# Fitting a nanobody to an Enterococcus restriction endonuclease

A tyrosine on a helix is the lone aromatic residue at this site on a restriction endonuclease from Enterococcus. The site also offers aliphatic helix side chains, a short, mostly hydrophobic strand and loops carrying charges.

Target sequence: MPKGIKKSDFKRFAKYYDPEVFVEAGRIIRQRAQSYDDLEYTERAEKIAELFGTFKNPDKETVLTPWRVVNLQLSKTIGGLRYFDENFENTTLNGQDSITWVDTEITKEVFKPNTKILEINSKTGLYPLYVASSLFYQKRNKLNDDRAGRFSKIDEDEIIQEVLKENIYVIAKTPMAKTITQRTLAGYKNWTTNILYVEEINQKLKSNLTETIEEIQKVLWY

Starting nanobody (VHH): QVQLQESGGGSVQPGGSLTLSCAASGYTLSYFIMGWFRQAPGKENEGVAAISPDGSDTTYADSVKGRFTISRDNAKDTVYLRMNSLKPEDTAIYYCASILEIGSLIILELYWGQGTQVTVSS

Predicted structure:
Amino acid sequence: MPKGIKKSDFKRFAKYYDPEVFVEAGRIIRQRAQSYDDLEYTERAEKIAELFGTFKNPDKETVLTPWRVVNLQLSKTIGGLRYFDENFENTTLNGQDSITWVDTEITKEVFKPNTKILEINSKTGLYPLYVASSLFYQKRNKLNDDRAGRFSKIDEDEIIQEVLKENIYVIAKTPMAKTITQRTLAGYKNWTTNILYVEEINQKLKSNLTETIEEIQKVLWY
Amino acid sequence: QVQLQESGGGSVQPGGSLTLSCAASGYTLSYFIMGWFRQAPGKENEGVAAISPDGSDTTYADSVKGRFTISRDNAKDTVYLRMNSLKPEDTAIYYCASILEIGSLIILELYWGQGTQVTVSS
Repeated sequence: MPKGIKKSDFKRFAKYYDPEVFVEAGRIIRQRAQSYDDLEYTERAEKIAELFGTFKNPDKETVLTPWRVVNLQLSKTIGGLRYFDENFENTTLNGQDSITWVDTEITKEVFKPNTKILEINSKTGLYPLYVASSLFYQKRNKLNDDRAGRFSKIDEDEIIQEVLKENIYVIAKTPMAKTITQRTLAGYKNWTTNILYVEEINQKLKSNLTETIEEIQKVLWY
Repeated sequence: QVQLQESGGGSVQPGGSLTLSCAASGYTLSYFIMGWFRQAPGKENEGVAAISPDGSDTTYADSVKGRFTISRDNAKDTVYLRMNSLKPEDTAIYYCASILEIGSLIILELYWGQGTQVTVSS
């Protein structure tokens, strides 16, 4: 333990990131993540996702990054804003020119303004981050078209706050995962989100799919 | 446009059998969880049965276990509910619905059919 750092300080910071991270590394990671708060949301999503890649276990060099898996699974099923090239090898951070909107047979049905999505057993919030960034992209483009390009960062922040409040719901796997998911979706801004830790619902999802879906629908009131 | 259409409802005596069908048009069912729900007059929706995208996992409400069987034919984009040993309590409008699950993500915009009436009376 570095001189002047208490065990209680380490425990408090570690709850936001991987618990194996030293207190000094946790502070640096928090500062870096917080510095992304002012980026345009699609750019922020890629930077936050890259940050998760920096915590790889050194002994697990062949493991796919979580963001690559999310992009592969979601872009090929629901479509939306793909951050990787067609072969899922490169991003805009290492050779890809731009992020790309992908359409599948269900994309228009999934990416409606009032769509509700739920992540269960969330660890990092990267799946809802993909959806939130895709919804933001659509809504910003509509705003841009409606106002002939006259909109501001405040307008962008209002769009993503609406998306996080109205479209995105998360049941986190642990209390730590709840905090991590909050930082993934909203950073260090005090924005309203729908991120819960509810052990009883997670157990219902494992044991009775039909009843669990019915209860989730009742909670959402739509 | 995505549509689900239920069929196979009707009137039967207690102890009788019916098989409900739910056919999809406008999309491929193979990546959806499919479910049957029912609503009796003056009651809330009740989940009846659900089946995983590949058909390998099924679940049932306690009230229908052992009597009802859900199945799917992804080549035909169709889901079935075989109902045996029907009781007056099974009288309801039966709806099919589709729910998209990808990894840990559930898309909660369900597609619902128009429903088919099942009446069990002596």

Numbering is sequential along each chain rather than by an antibody scheme. All structures and outcomes are computed, so every gain or loss in binding is a prediction and not a measurement.

At the start, the binder's CDR3 loop pairs its backbone with target K116, L118 and I120. CDR1 meets target E105 and I106, and CDR2 meets target L209 and T210. Each round changes the baseline, the best design so far, and is compared with it.

## Round 1: I106L and L108V

What follows from reshaping two aliphatic CDR3 side chains with I106L and L108V?

Result: Predicted affinity holds about level, and the baseline stays. Both side chains lose contact with target L118, but the backbone hydrogen bonds survive, as does packing against target I120, I216 and L220. The pairing seems to tolerate modest differences in shape.

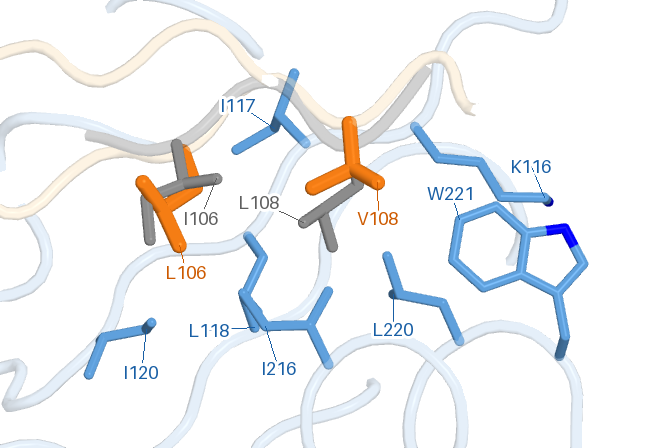
I106L and L108V near target L118, I120 and I216, with old side chains gray, new ones orange and target residues blue. Each close-up shows one of several predicted models, with close polar atoms joined by dashes; only those that persist from model to model count as bonds in the text.

## Round 2: S104N

How does S104N, a longer polar side chain in CDR3, fare?

Result: It is predicted to bind about as well and is not kept. The serine's hydrogen bond to target E119 gives way to an extra one with the backbone of target I120. The pose shifts, and CDR2 loses contact with target L209, so gains and losses may cancel.

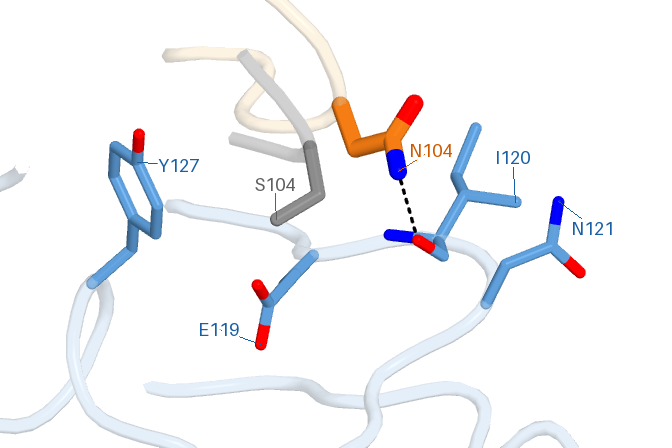
S104N beside target E119, I120 and Y127.

## Round 3: S104K, I106W, L108Y and E109Y

What does added bulk in CDR3 do, through S104K, I106W, L108Y and E109Y?

Result: Expected binding is much the same, leaving the baseline in place. Binder K104 loses the serine's hydrogen bonds, while Y109 trades target T115 for target E109 and V110. Binder W106 and Y108 keep their backbone pairing and reach target I216 and W221 respectively, suggesting room for rings on this face.

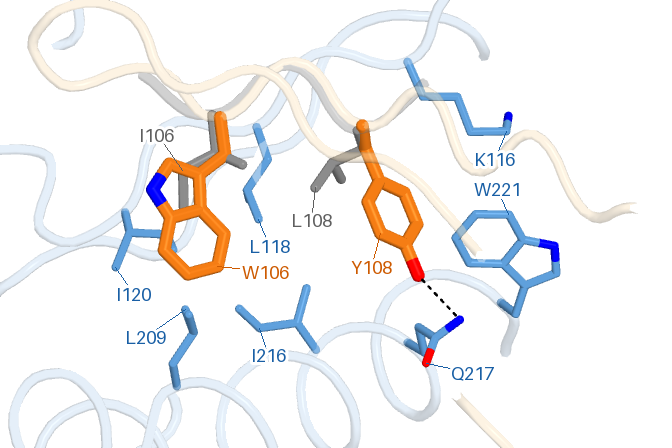
I106W and L108Y among target L118, I120, I216 and W221.

## Round 4: Y31T and L108Y

What if Y31T takes a ring from CDR1 while L108Y adds one to CDR3?

Result: Predicted affinity hardly moves, and neither change is kept. Binder position 31 lets go of target E105 and I106. Binder Y108 still touches target L118 but loses the backbone bond to target K116. These losses do not explain the level outcome.

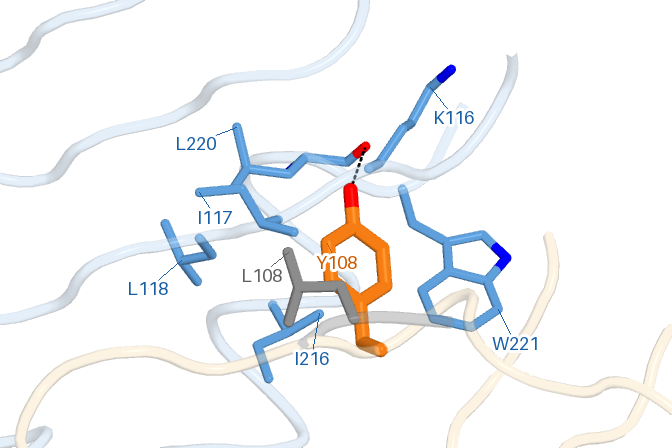
L108Y near target K116, L118 and L220.

## Round 5: I99V and I102S

How does CDR3 respond when I99V and I102S shorten two isoleucines?

Result: The variant is expected to be a comparable binder, so the baseline stands. Binder position 99 loses target I213, and S102 gives up target Q73 and L74 but hydrogen-bonds to target T77. New packing by binder Y27 and L100 may compensate.

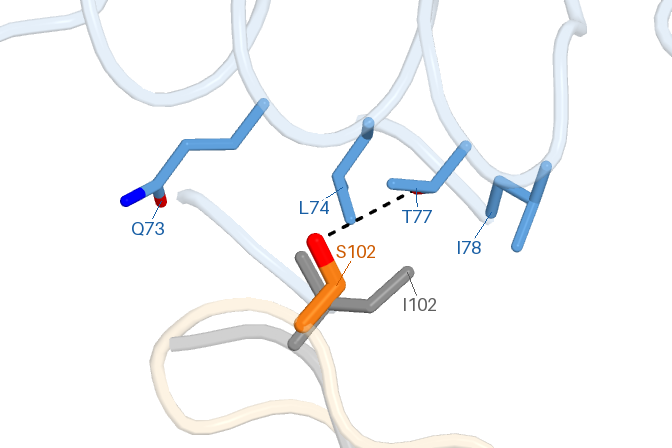
I102S beside target Q73, L74 and T77.

## Round 6: I102N and I106V

What comes of pairing an amide, I102N, with a smaller branched residue, I106V, in CDR3?

Result: Predicted affinity falls, and the pair is dropped. The isoleucines lie against the target helix around T77 and against target L118 and I120. The variant cannot be placed reliably, so lost hydrophobic packing is only a possible cause, and neither change can be singled out.

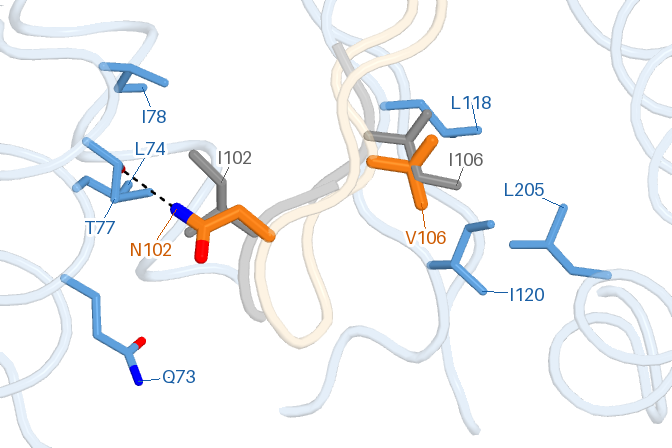
I102N and I106V with target L74, T77, L118 and I120.

## Round 7: G103F

What happens when G103F gives a CDR3 glycine an aromatic ring?

Result: The design is predicted to bind better, and G103F joins the baseline. The glycine only grazes target Q73 and Y127, whereas the phenylalanine rests against both. Covering this surface probably outweighs the contacts lost elsewhere with target L74 and L209.

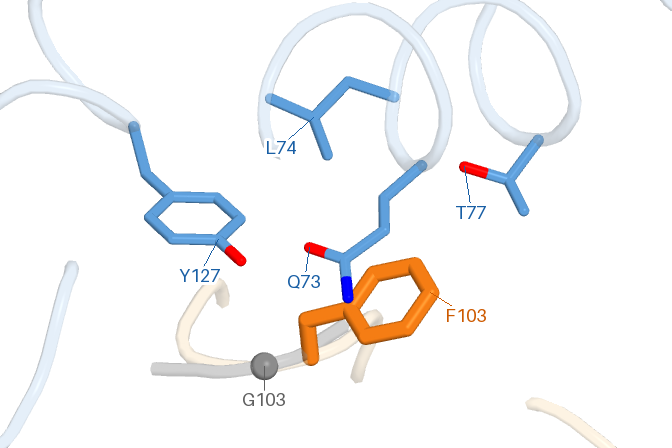
G103F next to target Q73, L74 and Y127.

## Round 8: L105W and I107Y

What is the effect of two more rings in CDR3, L105W and I107Y?

Result: This is expected to be a weaker binder and is set aside. In the baseline, binder L105 nestles among target L74, I117, E119 and Y127, and binder I107 meets target V110 and I117. Both replacements move to target I120 in a shifted pose, and binder F103 loses target Y127. One or both rings may be too large for the original space.

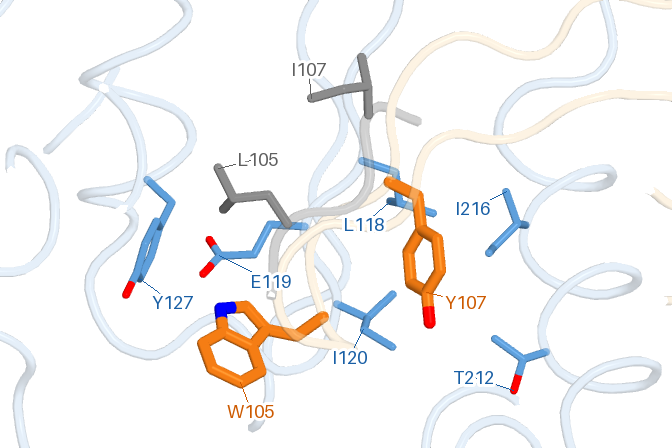
L105W and I107Y near target L118, I120 and Y127, with the old binder laid onto the new pose.

## Round 9: A50V, L105E, E109D and Y111K

How does A50V in CDR2 combine with the charged CDR3 changes L105E, E109D and Y111K?

Result: Predicted affinity falls sharply, and none is kept. Binder V50 gains target L209 and I213, but the pose shifts. Binder E105 leaves the leucine's pocket, D109 lacks the salt bridge to target K112, and K111 exchanges target E109 for N114. A carboxylate plausibly suits the greasy pocket beside target E119 poorly, though four changes blur the cause.

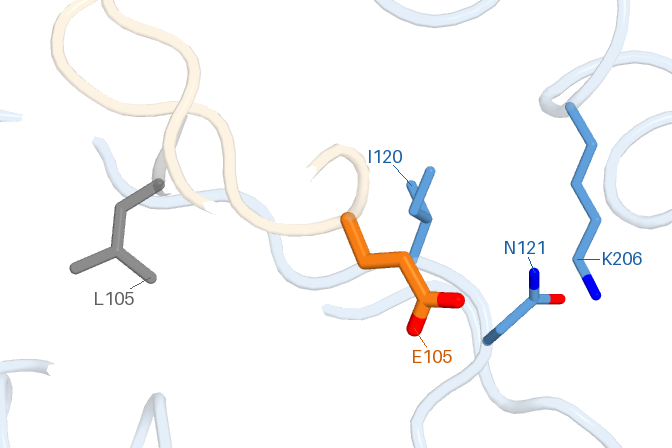
L105E near target I120, N121 and K206, with the old binder laid onto the new pose.

## Round 10: I33L and L100I

Does it matter when I33L in CDR1 and L100I in CDR3 swap isomers?

Result: Predicted affinity rises, and both enter the baseline. Binder position 33, previously without steady contact, now brushes target L209. Binder position 100 withdraws from target I106, which binder Y27 picks up. These small rearrangements do not clearly explain the gain.

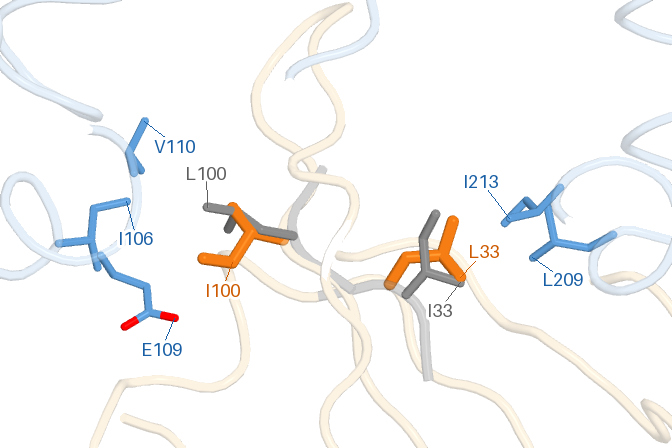
I33L and L100I with target I106, E109 and L209.

## Round 11: L105W and I106F

What do adjacent aromatics, L105W and I106F, do in CDR3?

Result: The variant is predicted to bind far worse and is discarded. The leucine occupies the pocket by target Y127 and the isoleucine touches target I120, but their replacements yield no dependable structure. Crowding by the tryptophan would fit round 8, especially as binder position 106 accepts a ring in round 3.

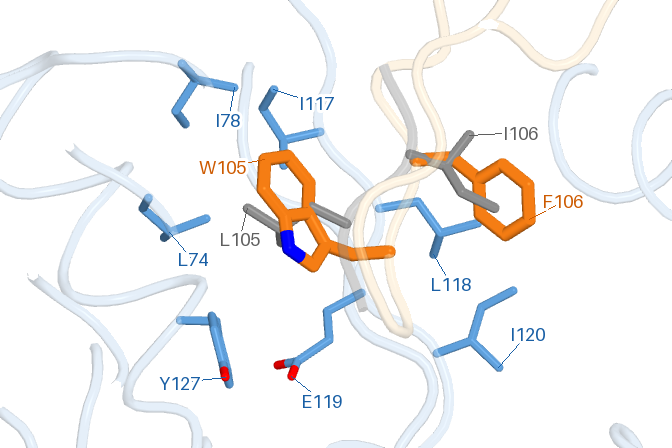
L105W and I106F among target L74, I117, I120 and Y127.

## Round 12: I102V and S104G

Where does trimming CDR3 with I102V and S104G lead?

Result: A stronger binder is expected, and it becomes the baseline. Binder V102 keeps the isoleucine's contacts with target T77 and I78, while G104 loses the hydrogen bonds to target E119 and I120. The contacts do not account for the gain, although glycine might ease backbone strain.

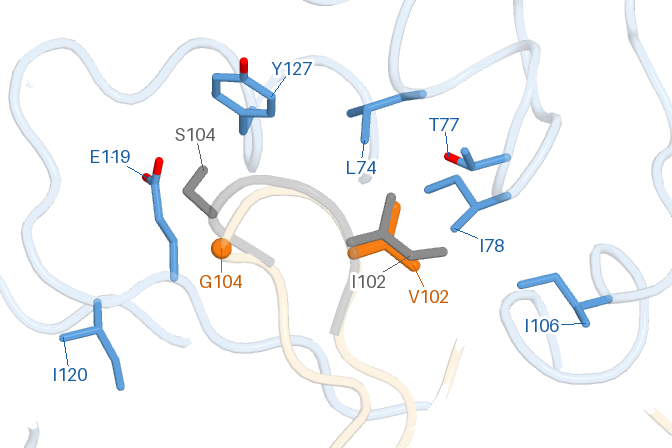
I102V and S104G near target T77, I78, E119 and I120.

## Round 13: Y31K and L105R

What happens when Y31K in CDR1 and L105R in CDR3 put positive charges near target glutamates?

Result: Predicted affinity falls steeply, so the baseline holds. Binder K31 forms a salt bridge with target E105, and R105 with target E119. However, the tyrosine's packing against target T77 and I106 disappears, as does the leucine's against target L74 and I117. The pose shifts and loses the backbone bond to target L118. The charge pairs apparently cannot repay these losses.

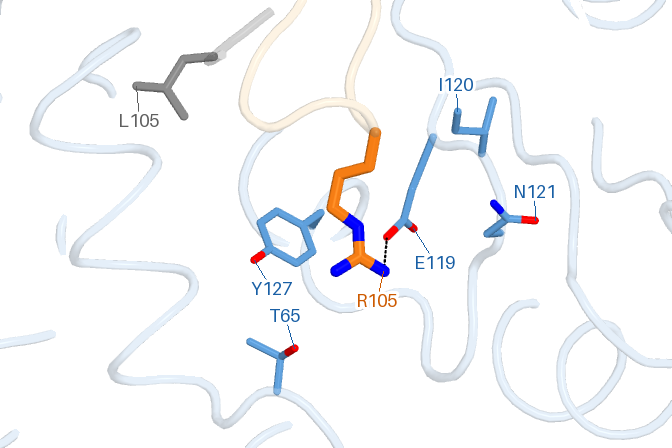
L105R near target E119, I120 and Y127, with the old binder laid onto the new pose.

## Round 14: L33D, G104Y, L105Q and Y111E

How does the design fare with L33D in CDR1 and G104Y, L105Q and Y111E in CDR3?

Result: It is expected to be a much weaker binder and is dropped. No trustworthy pose emerges. In the baseline, binder L33 touches target I213, L105 fills its pocket and Y111 bonds to target E109, while G104 makes little contact. Losing two hydrophobic leucines may contribute, but no change is isolated.

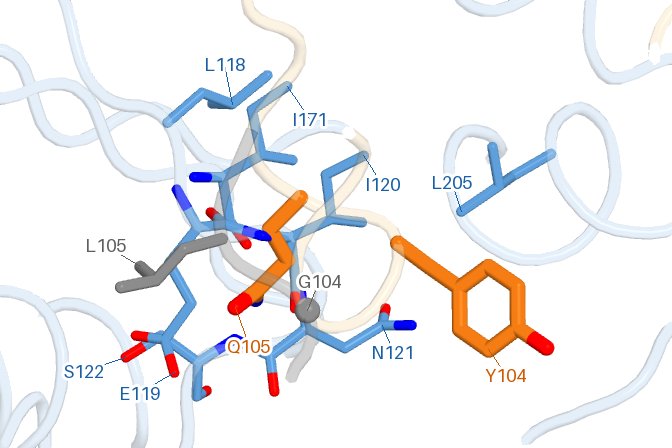
G104Y and L105Q near target L118, E119 and I120, with the variant laid onto the earlier design's pose.

## Round 15: T28S, L33M, M34S and I107V

What follows from T28S, L33M and M34S in CDR1, together with I107V in CDR3?

Result: This design is predicted to bind better, and all four carry forward. Binder position 33 moves from target I213 to L209, and V107 retains target V110 and I117. Binder positions 28 and 34 still make little or no contact. Elsewhere, binder Y27 gains a hydrogen bond to target E109 and F103 reaches target L74, suggesting a better overall fit that no single change can claim.

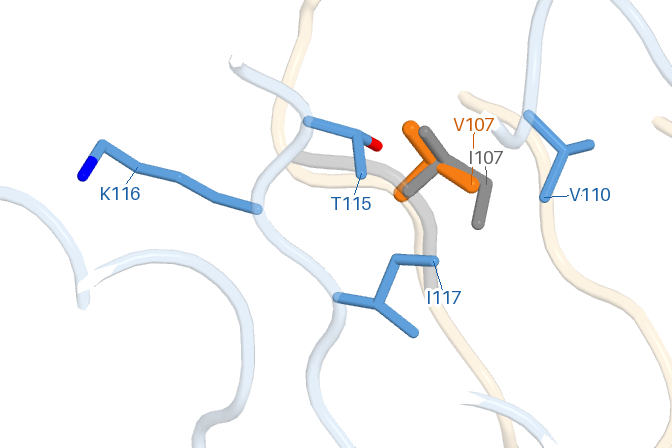
I107V beside target V110 and I117.

## Round 16: T59S and L105Q

What do T59S in CDR2 and the uncharged polar change L105Q in CDR3 produce?

Result: The variant is predicted to bind much worse, and the baseline remains. Its position on the target is uncertain. Binder T59 has no stable contact to lose, so the likelier cause is a polar amide replacing the leucine among target L74, I117 and Y127.

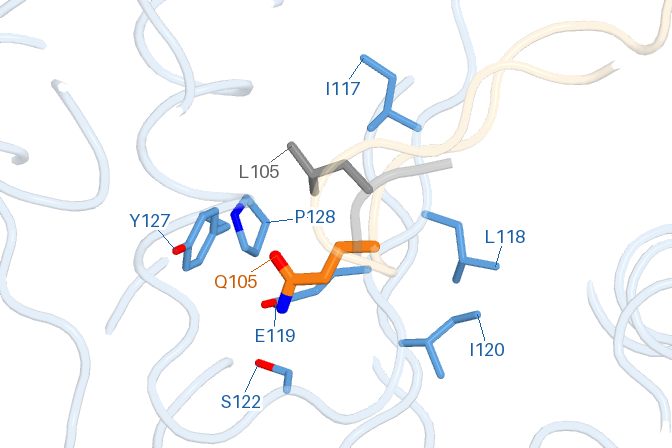
L105Q near target I117, E119 and Y127, with the variant laid onto the earlier design's pose.

## The final design

The best design carries T28S, I33M, M34S, L100I, I102V, G103F, S104G and I107V. It is predicted to bind far better than the start, with a confidently modelled interface.

Final sequence: QVQLQESGGGSVQPGGSLTLSCAASGYSLSYFMSGWFRQAPGKENEGVAAISPDGSDTTYADSVKGRFTISRDNAKDTVYLRMNSLKPEDTAIYYCASIIEVFGLIVLELYWGQGTQVTVSS

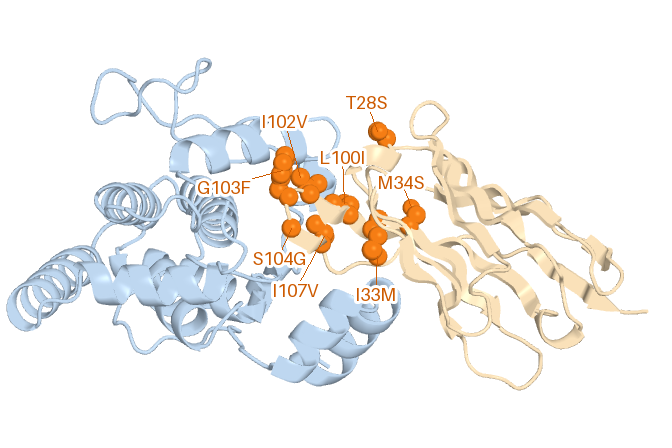
The final complex, with the target pale blue, the binder pale orange and side chains that differ from the start as orange spheres.

## What this target wants

The predictions favor a hydrophobic CDR3 whose backbone, at positions 106 and 108, pairs with target L118 and K116. Those two binder positions tolerate several aliphatic or aromatic side chains in some combinations. Leucine is favored at binder 105, among target L74, I117, E119 and Y127, and phenylalanine at binder 103, the only gain traced to a single change.

Around this core, the best design uses valines at 102 and 107 and glycine at 104. Its CDR1 aromatics Y27, Y31 and F32 cover target I106, and its E109 pairs with target K112.

The predictions argue against bulky, charged or polar residues at binder 105. Every variant replacing that leucine fares worse, although each also carries other changes. They likewise disfavor gaining salt bridges at the expense of hydrophobic packing and backbone pairing.